# Minibinder mutations against a PadR domain

The target is a PadR N-terminal domain-containing transcription regulator from a Chloroflexota bacterium. Its site is a largely helical surface bordered by loops.

Target sequence: MKLFLFINRGKTMYISEPAEYAILGLLESQPMHGYEMFQQFKNGALGQIVHLEMSQMYAFLKKLERLMYIEAQLETQGLRPPRKIFHLTAHSG

Starting binder, 63 residues: MSMFEDIVKLLMKKLGPEEAEALKQLMKGYRVVKERYKEAGASDDEILEPIIDAVMDKLDSLQ

The predicted pose of the binder on its target:
Amino acid sequence: MKLFLFINRGKTMYISEPAEYAILGLLESQPMHGYEMFQQFKNGALGQIVHLEMSQMYAFLKKLERLMYIEAQLETQGLRPPRKIFHLTAHSG
Amino acid sequence: MSMFEDIVKLLMKKLGPEEAEALKQLMKGYRVVKERYKEAGASDDEILEPIIDAVMDKLDSLQ
């Protein structure tokens, strides 16, 4: 019972962090792999305003998936393990 | 245009080129959220506040 209430109450229903807006902005332009997104925070202009560690970025990606803003597909890399590519979900009412 | 969107325009003029590009990317994210929250009745102020706060923090650090 307490775990169920924690899960429901701990789930954020809205976008609230600058990093979340940054991720959505990157994906508005094009689908991206996680490592490509992280490079934008480390080496790109976004790093001037949004400071983000890789583990934090993946936590935000998980939240955005739960909120149905984004989804991932597995991209085949020949003999290498597949990589996730993220994209915005379709907006339909 | 909301008061917050006017503030963003002023910040674009005050920021250096890399910070302005970062704000441009954040504004793309704002538009994604606005499209979805507009159907739910959310105001532009509620959506833009985190973006403006982050940019203001950066400007303060440059002084």

Binder helix 2 runs from target Ala45, Leu46 and Ile49, past Tyr21, toward Tyr69, while helix 3 lies against target Pro18, Tyr21 and Gln48. All structures and binding outcomes here come from computation, not measurement. Each variant is built on and compared with the best so far, the working design.

## 1. K28Y and Y37M

Predicted affinity is higher with these helix 2 mutations. Binder Tyr28 keeps lysine's contact with target Gly25 but loses its hydrogen bond to Ser29. Binder Met37 trades hydrogen bonds to the target backbone at Met13 and Ile15 for packing against Tyr14. Packing may outweigh the lost bonds, though neither mutation can be credited alone. Both enter the working design.

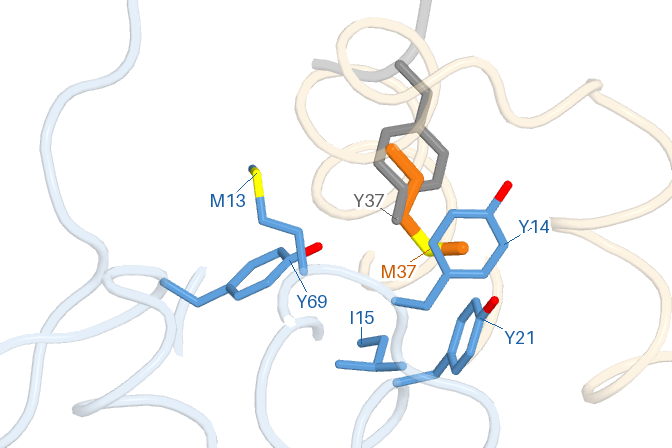
Y37M near target Met13, Tyr14 and Ile15, with the old side chain gray, the new one orange and target residues blue. Only one of the repeated predictions is pictured each time, with dashes for its possible hydrogen bonds; the text counts only contacts that most of the models share.

## 2. L23V and L26G

This helix 2 pair is expected to hurt badly, and no reliable complex emerges. Binder Leu23 only grazed target Ile49, whereas Leu26 lay against target Tyr21 and Ala22. Glycine probably empties that hydrophobic contact and weakens the helix, although valine may contribute.

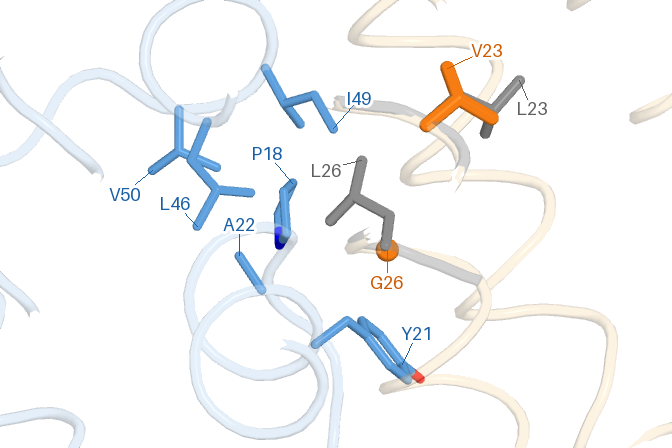
L26G and L23V near target Tyr21, Ala22 and Ile49.

## 3. V55F

Predicted affinity is much lower with V55F, in helix 3. Phenylalanine presses on target Ile49, which valine hardly reached, but binder Ala22 loses Ile49 and binder Leu26 loses target Tyr21. The ring seems to displace existing packing.

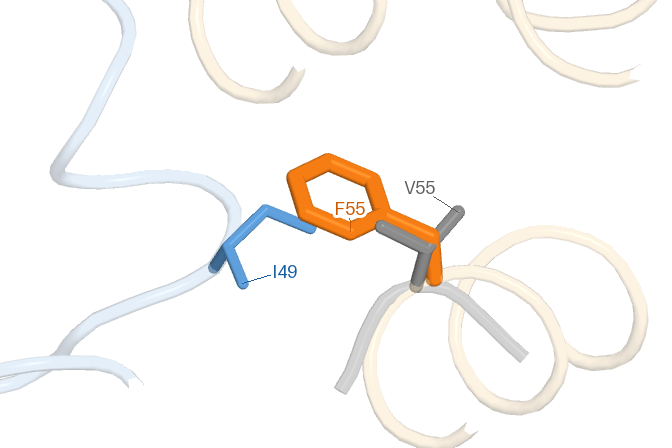
V55F beside target Ile49.

## 4. A22W and P50V

Together these are expected to hurt severely, leaving the binder's placement uncertain. Binder Ala22, in helix 2, nestled against target Ala45, Leu46 and Ile49; Pro50, in helix 3, met target Ser16 and Tyr21. Tryptophan may not fit, and replacing proline may reshape its helix.

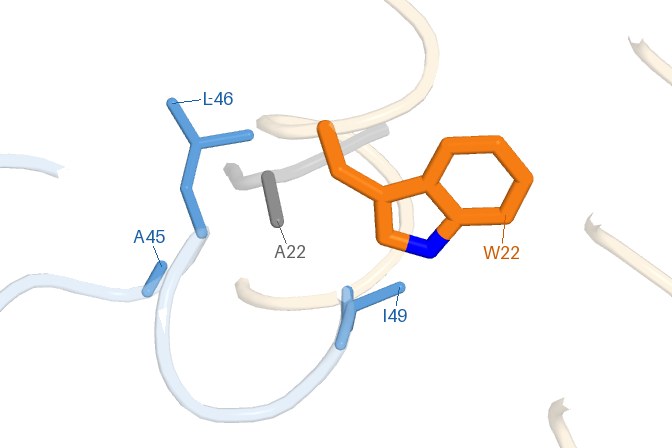
A22W near target Ala45, Leu46 and Ile49.

## 5. G29S

G29S, in helix 2, gives far lower predicted affinity. Glycine lightly brushed target Tyr21, Leu24 and Gly25. Serine hydrogen-bonds to the backbone of Tyr21 and Gly25, but binder Tyr28 and Val32 lose packing. Even a small side chain may wedge the helices apart here.

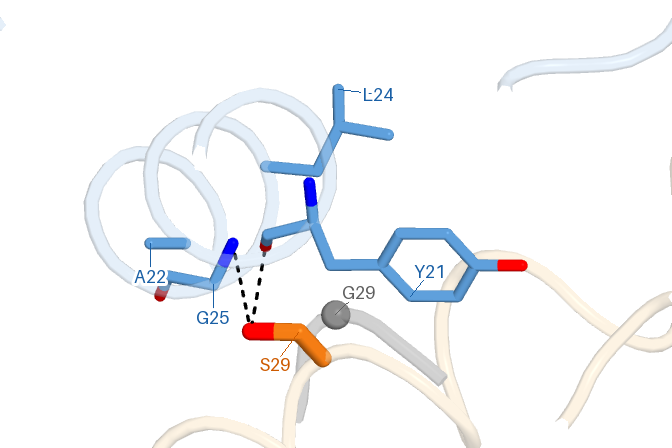
G29S facing target Tyr21, Leu24 and Gly25.

## 6. R36M and K58E

Predicted affinity falls sharply, and the binder finds no dependable position. Binder Arg36, in helix 2, hydrogen-bonded to target Met68, Thr89 and His91; Lys58, in helix 3, bonded to the backbone of target Gln48. Neither new side chain can donate such bonds, so the pair plausibly loosens both ends of the interface.

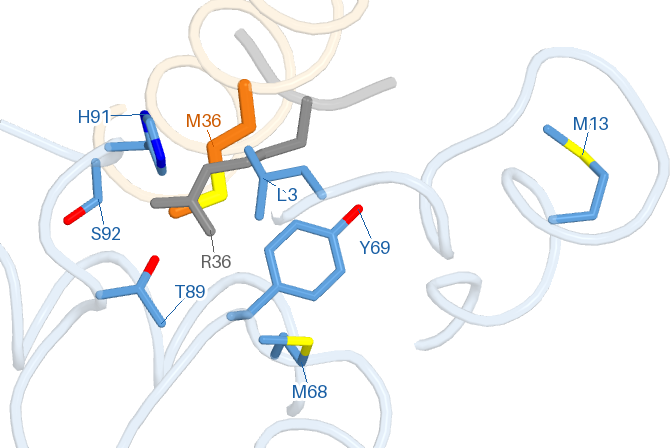
R36M near target Met68, Tyr69, Thr89 and His91.

## 7. G41N

This loop mutation is expected to hurt. Binder Gly41 skimmed target Tyr14, and asparagine makes no lasting contact. The contacts explain little; the turn may need glycine's backbone freedom.

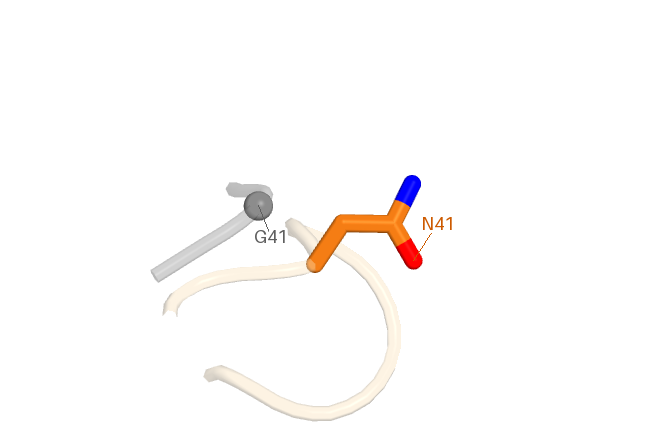
G41N, with no target residue close enough to draw.

## 8. V33E and A54I

The variant's predicted affinity is much lower. In helix 2, Glu33 retains valine's contacts with target Ile15 and Tyr21 and adds hydrogen bonds to Ile15 and Tyr69. In helix 3, Ile54 extends alanine's contact with target Pro18 to Tyr21. However, binder Glu21 and Gln25 lose target Ala45 and Leu46. Burying a charge, adding bulk or both may be responsible.

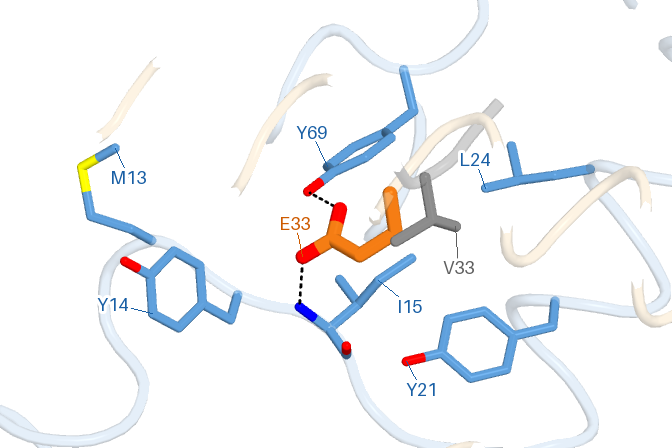
V33E among target Ile15, Tyr21 and Tyr69.

## 9. M37Y and K58T

These mutations are expected to hurt considerably. Binder Tyr37 keeps methionine's contact with target Tyr14 and regains a bond to the Ile15 backbone. Binder Thr58 still touches target Ile49 but, unlike lysine, misses Gln48. Binder Ile47 and Pro50 also lose contacts with target Tyr21, suggesting that helix 3 sits less securely.

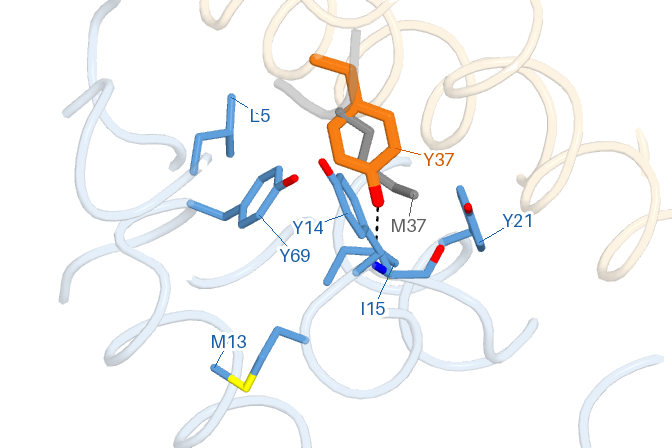
M37Y near target Tyr14 and Ile15.

## 10. V33G and M37Y

Predicted affinity drops steeply and the binder shifts. Its Gly33 gives up valine's packing on target Ile15 and Tyr21, while Tyr37 leaves target Tyr14 to bond with Tyr69 and Thr89. Losing valine's hydrophobic support may allow the slide, but its effect is not isolated.

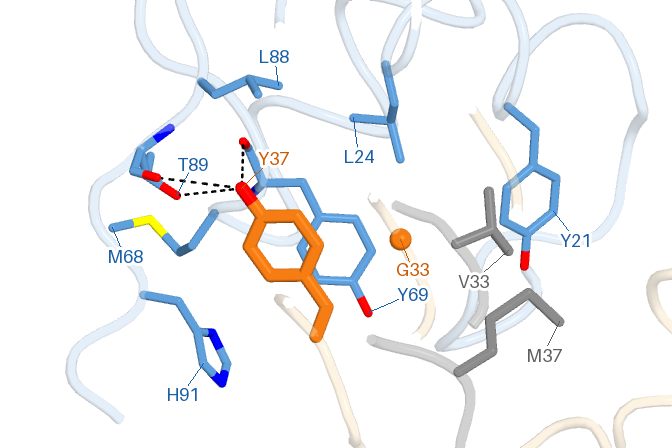
M37Y and V33G near target Tyr21, Tyr69 and Thr89, with the old binder laid onto the new pose.

## 11. R36W

With R36W, in helix 2, predicted affinity is lower. Tryptophan lies against target Tyr69, His91 and Ser92 but makes none of arginine's hydrogen bonds. Packing alone appears insufficient at this polar edge.

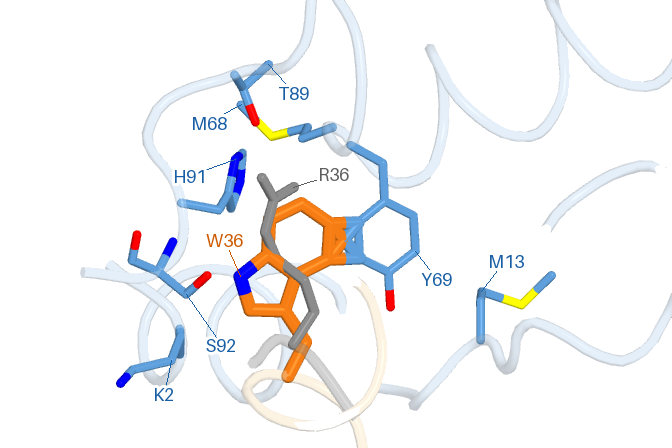
R36W near target Tyr69, His91 and Ser92.

## 12. A40F and A42N

Changing the end of helix 2 and the following loop is expected to hurt. Binder Ala40 lightly touched target Tyr14 and Ala42 rested against it. Neither replacement holds a contact, and binder Met37 loses Tyr14 too. Small residues may let that ring settle against the turn.

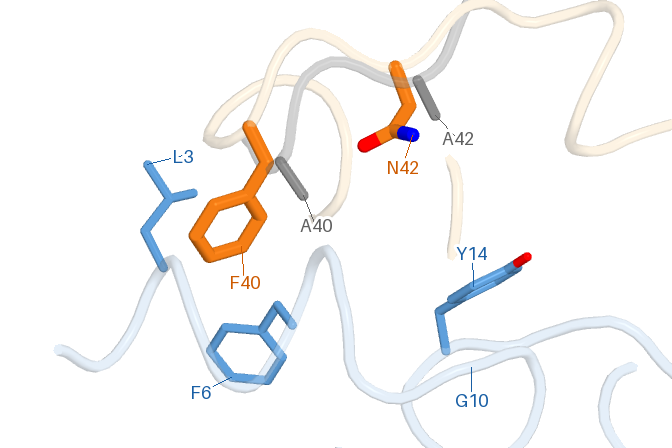
A40F and A42N near target Phe6 and Tyr14.

## 13. A22Y

A22Y, in helix 2, leaves predicted affinity far lower. Tyrosine keeps target Leu46 and Ile49 but exchanges Ala45 for Val50, while binder Glu18 and Lys58 lose contacts with target Gln48. As with tryptophan, the ring is probably too large.

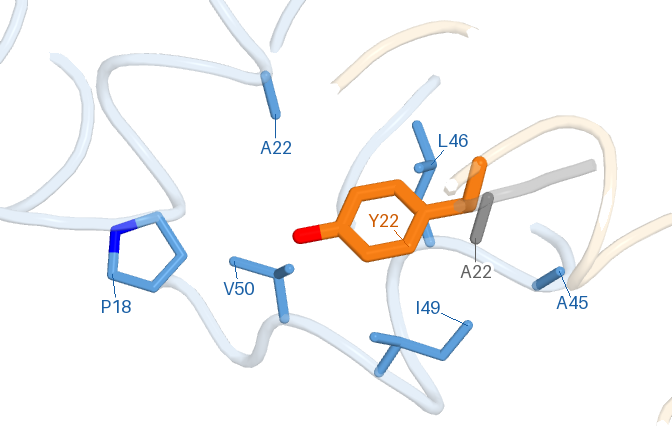
A22Y among target Ala45, Leu46, Ile49 and Val50.

## 14. E18Q

E18Q, early in helix 2, is expected to help. Both glutamate and glutamine hydrogen-bond to target Gln48, so that contact does not explain the gain. A neutral amide may be easier to shield from water, or may ease repulsion from nearby binder glutamates. Gln18 joins the working design.

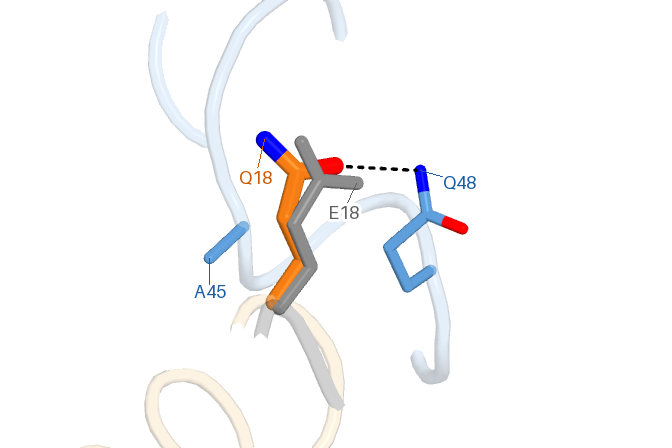
E18Q near target Ala45 and Gln48.

## 15. L26M and V32I

Predicted affinity is much lower for this helix 2 pair. Binder Met26 keeps target Ala22 but swaps Tyr21 for Ile49. Binder Ile32 adds target Tyr69 to valine's contacts with Leu24, Glu28 and Leu88. Binder Met37 and Ala40 lose target Tyr14, suggesting that the altered shapes unsettle the helix's far end.

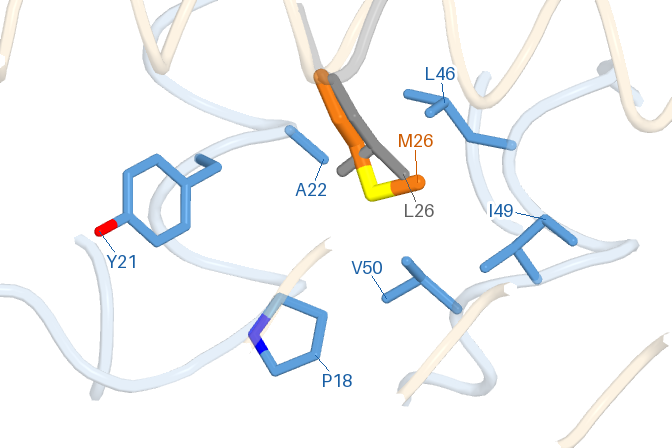
L26M near target Tyr21, Ala22 and Ile49.

## 16. Q25I and V32I

These helix 2 mutations are expected to hurt substantially. Binder Ile25 adds target Gly25 and Leu26 to glutamine's contact with Leu46, and Ile32 again reaches target Tyr69. Meanwhile binder Val33 loses Tyr69, and Arg36 moves its bonding from target Leu67 to Thr89. The added packing may come at the expense of neighbors.

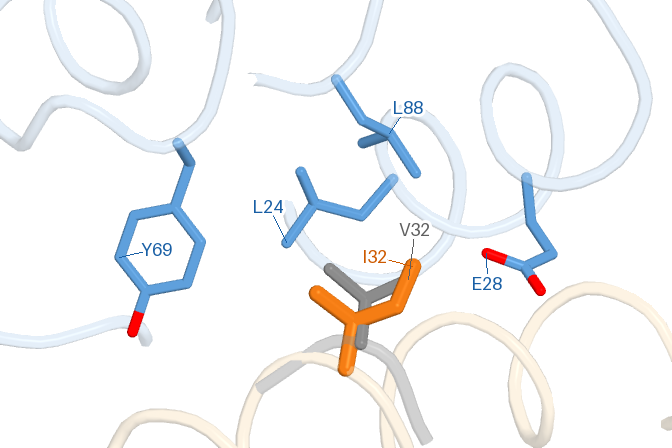
V32I among target Leu24, Glu28, Tyr69 and Leu88.

## 17. Q25I and Y28K

Here predicted affinity is far lower. In helix 2, Ile25 again broadens its packing, while Lys28 recovers the bond to target Ser29 but gives up tyrosine's contact with Glu28. Binder Val32 loses target Leu88. Both Q25I variants fare poorly, which casts suspicion on isoleucine without isolating it.

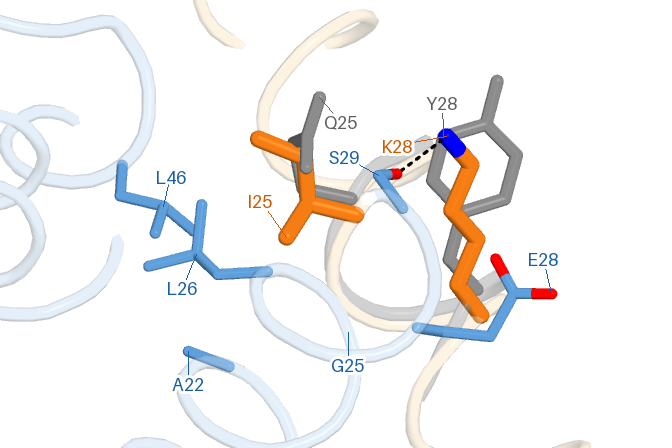
Q25I and Y28K near target Gly25, Glu28, Ser29 and Leu46.

## The final design

The best design is variant 14, carrying E18Q, K28Y and Y37M. Its predicted affinity is much higher than the starting binder's, and its interface is modelled with confidence.

Final sequence: MSMFEDIVKLLMKKLGPQEAEALKQLMYGYRVVKERMKEAGASDDEILEPIIDAVMDKLDSLQ

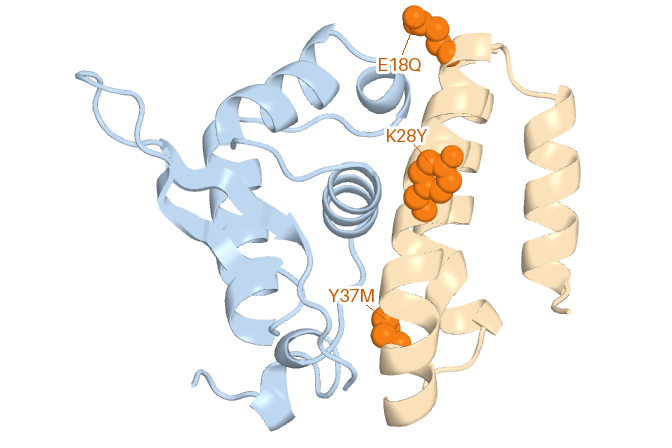
The final complex, target pale blue and binder pale orange, with side chains changed from the start as orange spheres.

## What this target wants

The predictions favor a close-fitting helix 2, with small binder residues Ala22 against target Ala45, Leu46 and Ile49, and Gly29 opposite target Tyr21 and Gly25. Binder Leu26, Val32 and Val33 supply moderate hydrophobic bulk, while Ile47, Pro50 and Ile51 in helix 3 gather around target Tyr21.

At the edges, they favor hydrogen-bond donors: binder Arg36 for the target backbone at Leu67 and Met68, and Gln18 and Lys58 for target Gln48. Binder Tyr28 and Met37 are favored as a pair, with a compact Ala40, Gly41 and Ala42 turn beside target Tyr14. Support is firmest at positions mutated alone.

The models argue against aromatic rings at binder positions 22, 36 and 55, serine at 29 and asparagine at 41. New contacts repeatedly accompany lower predicted affinity when established ones are lost nearby.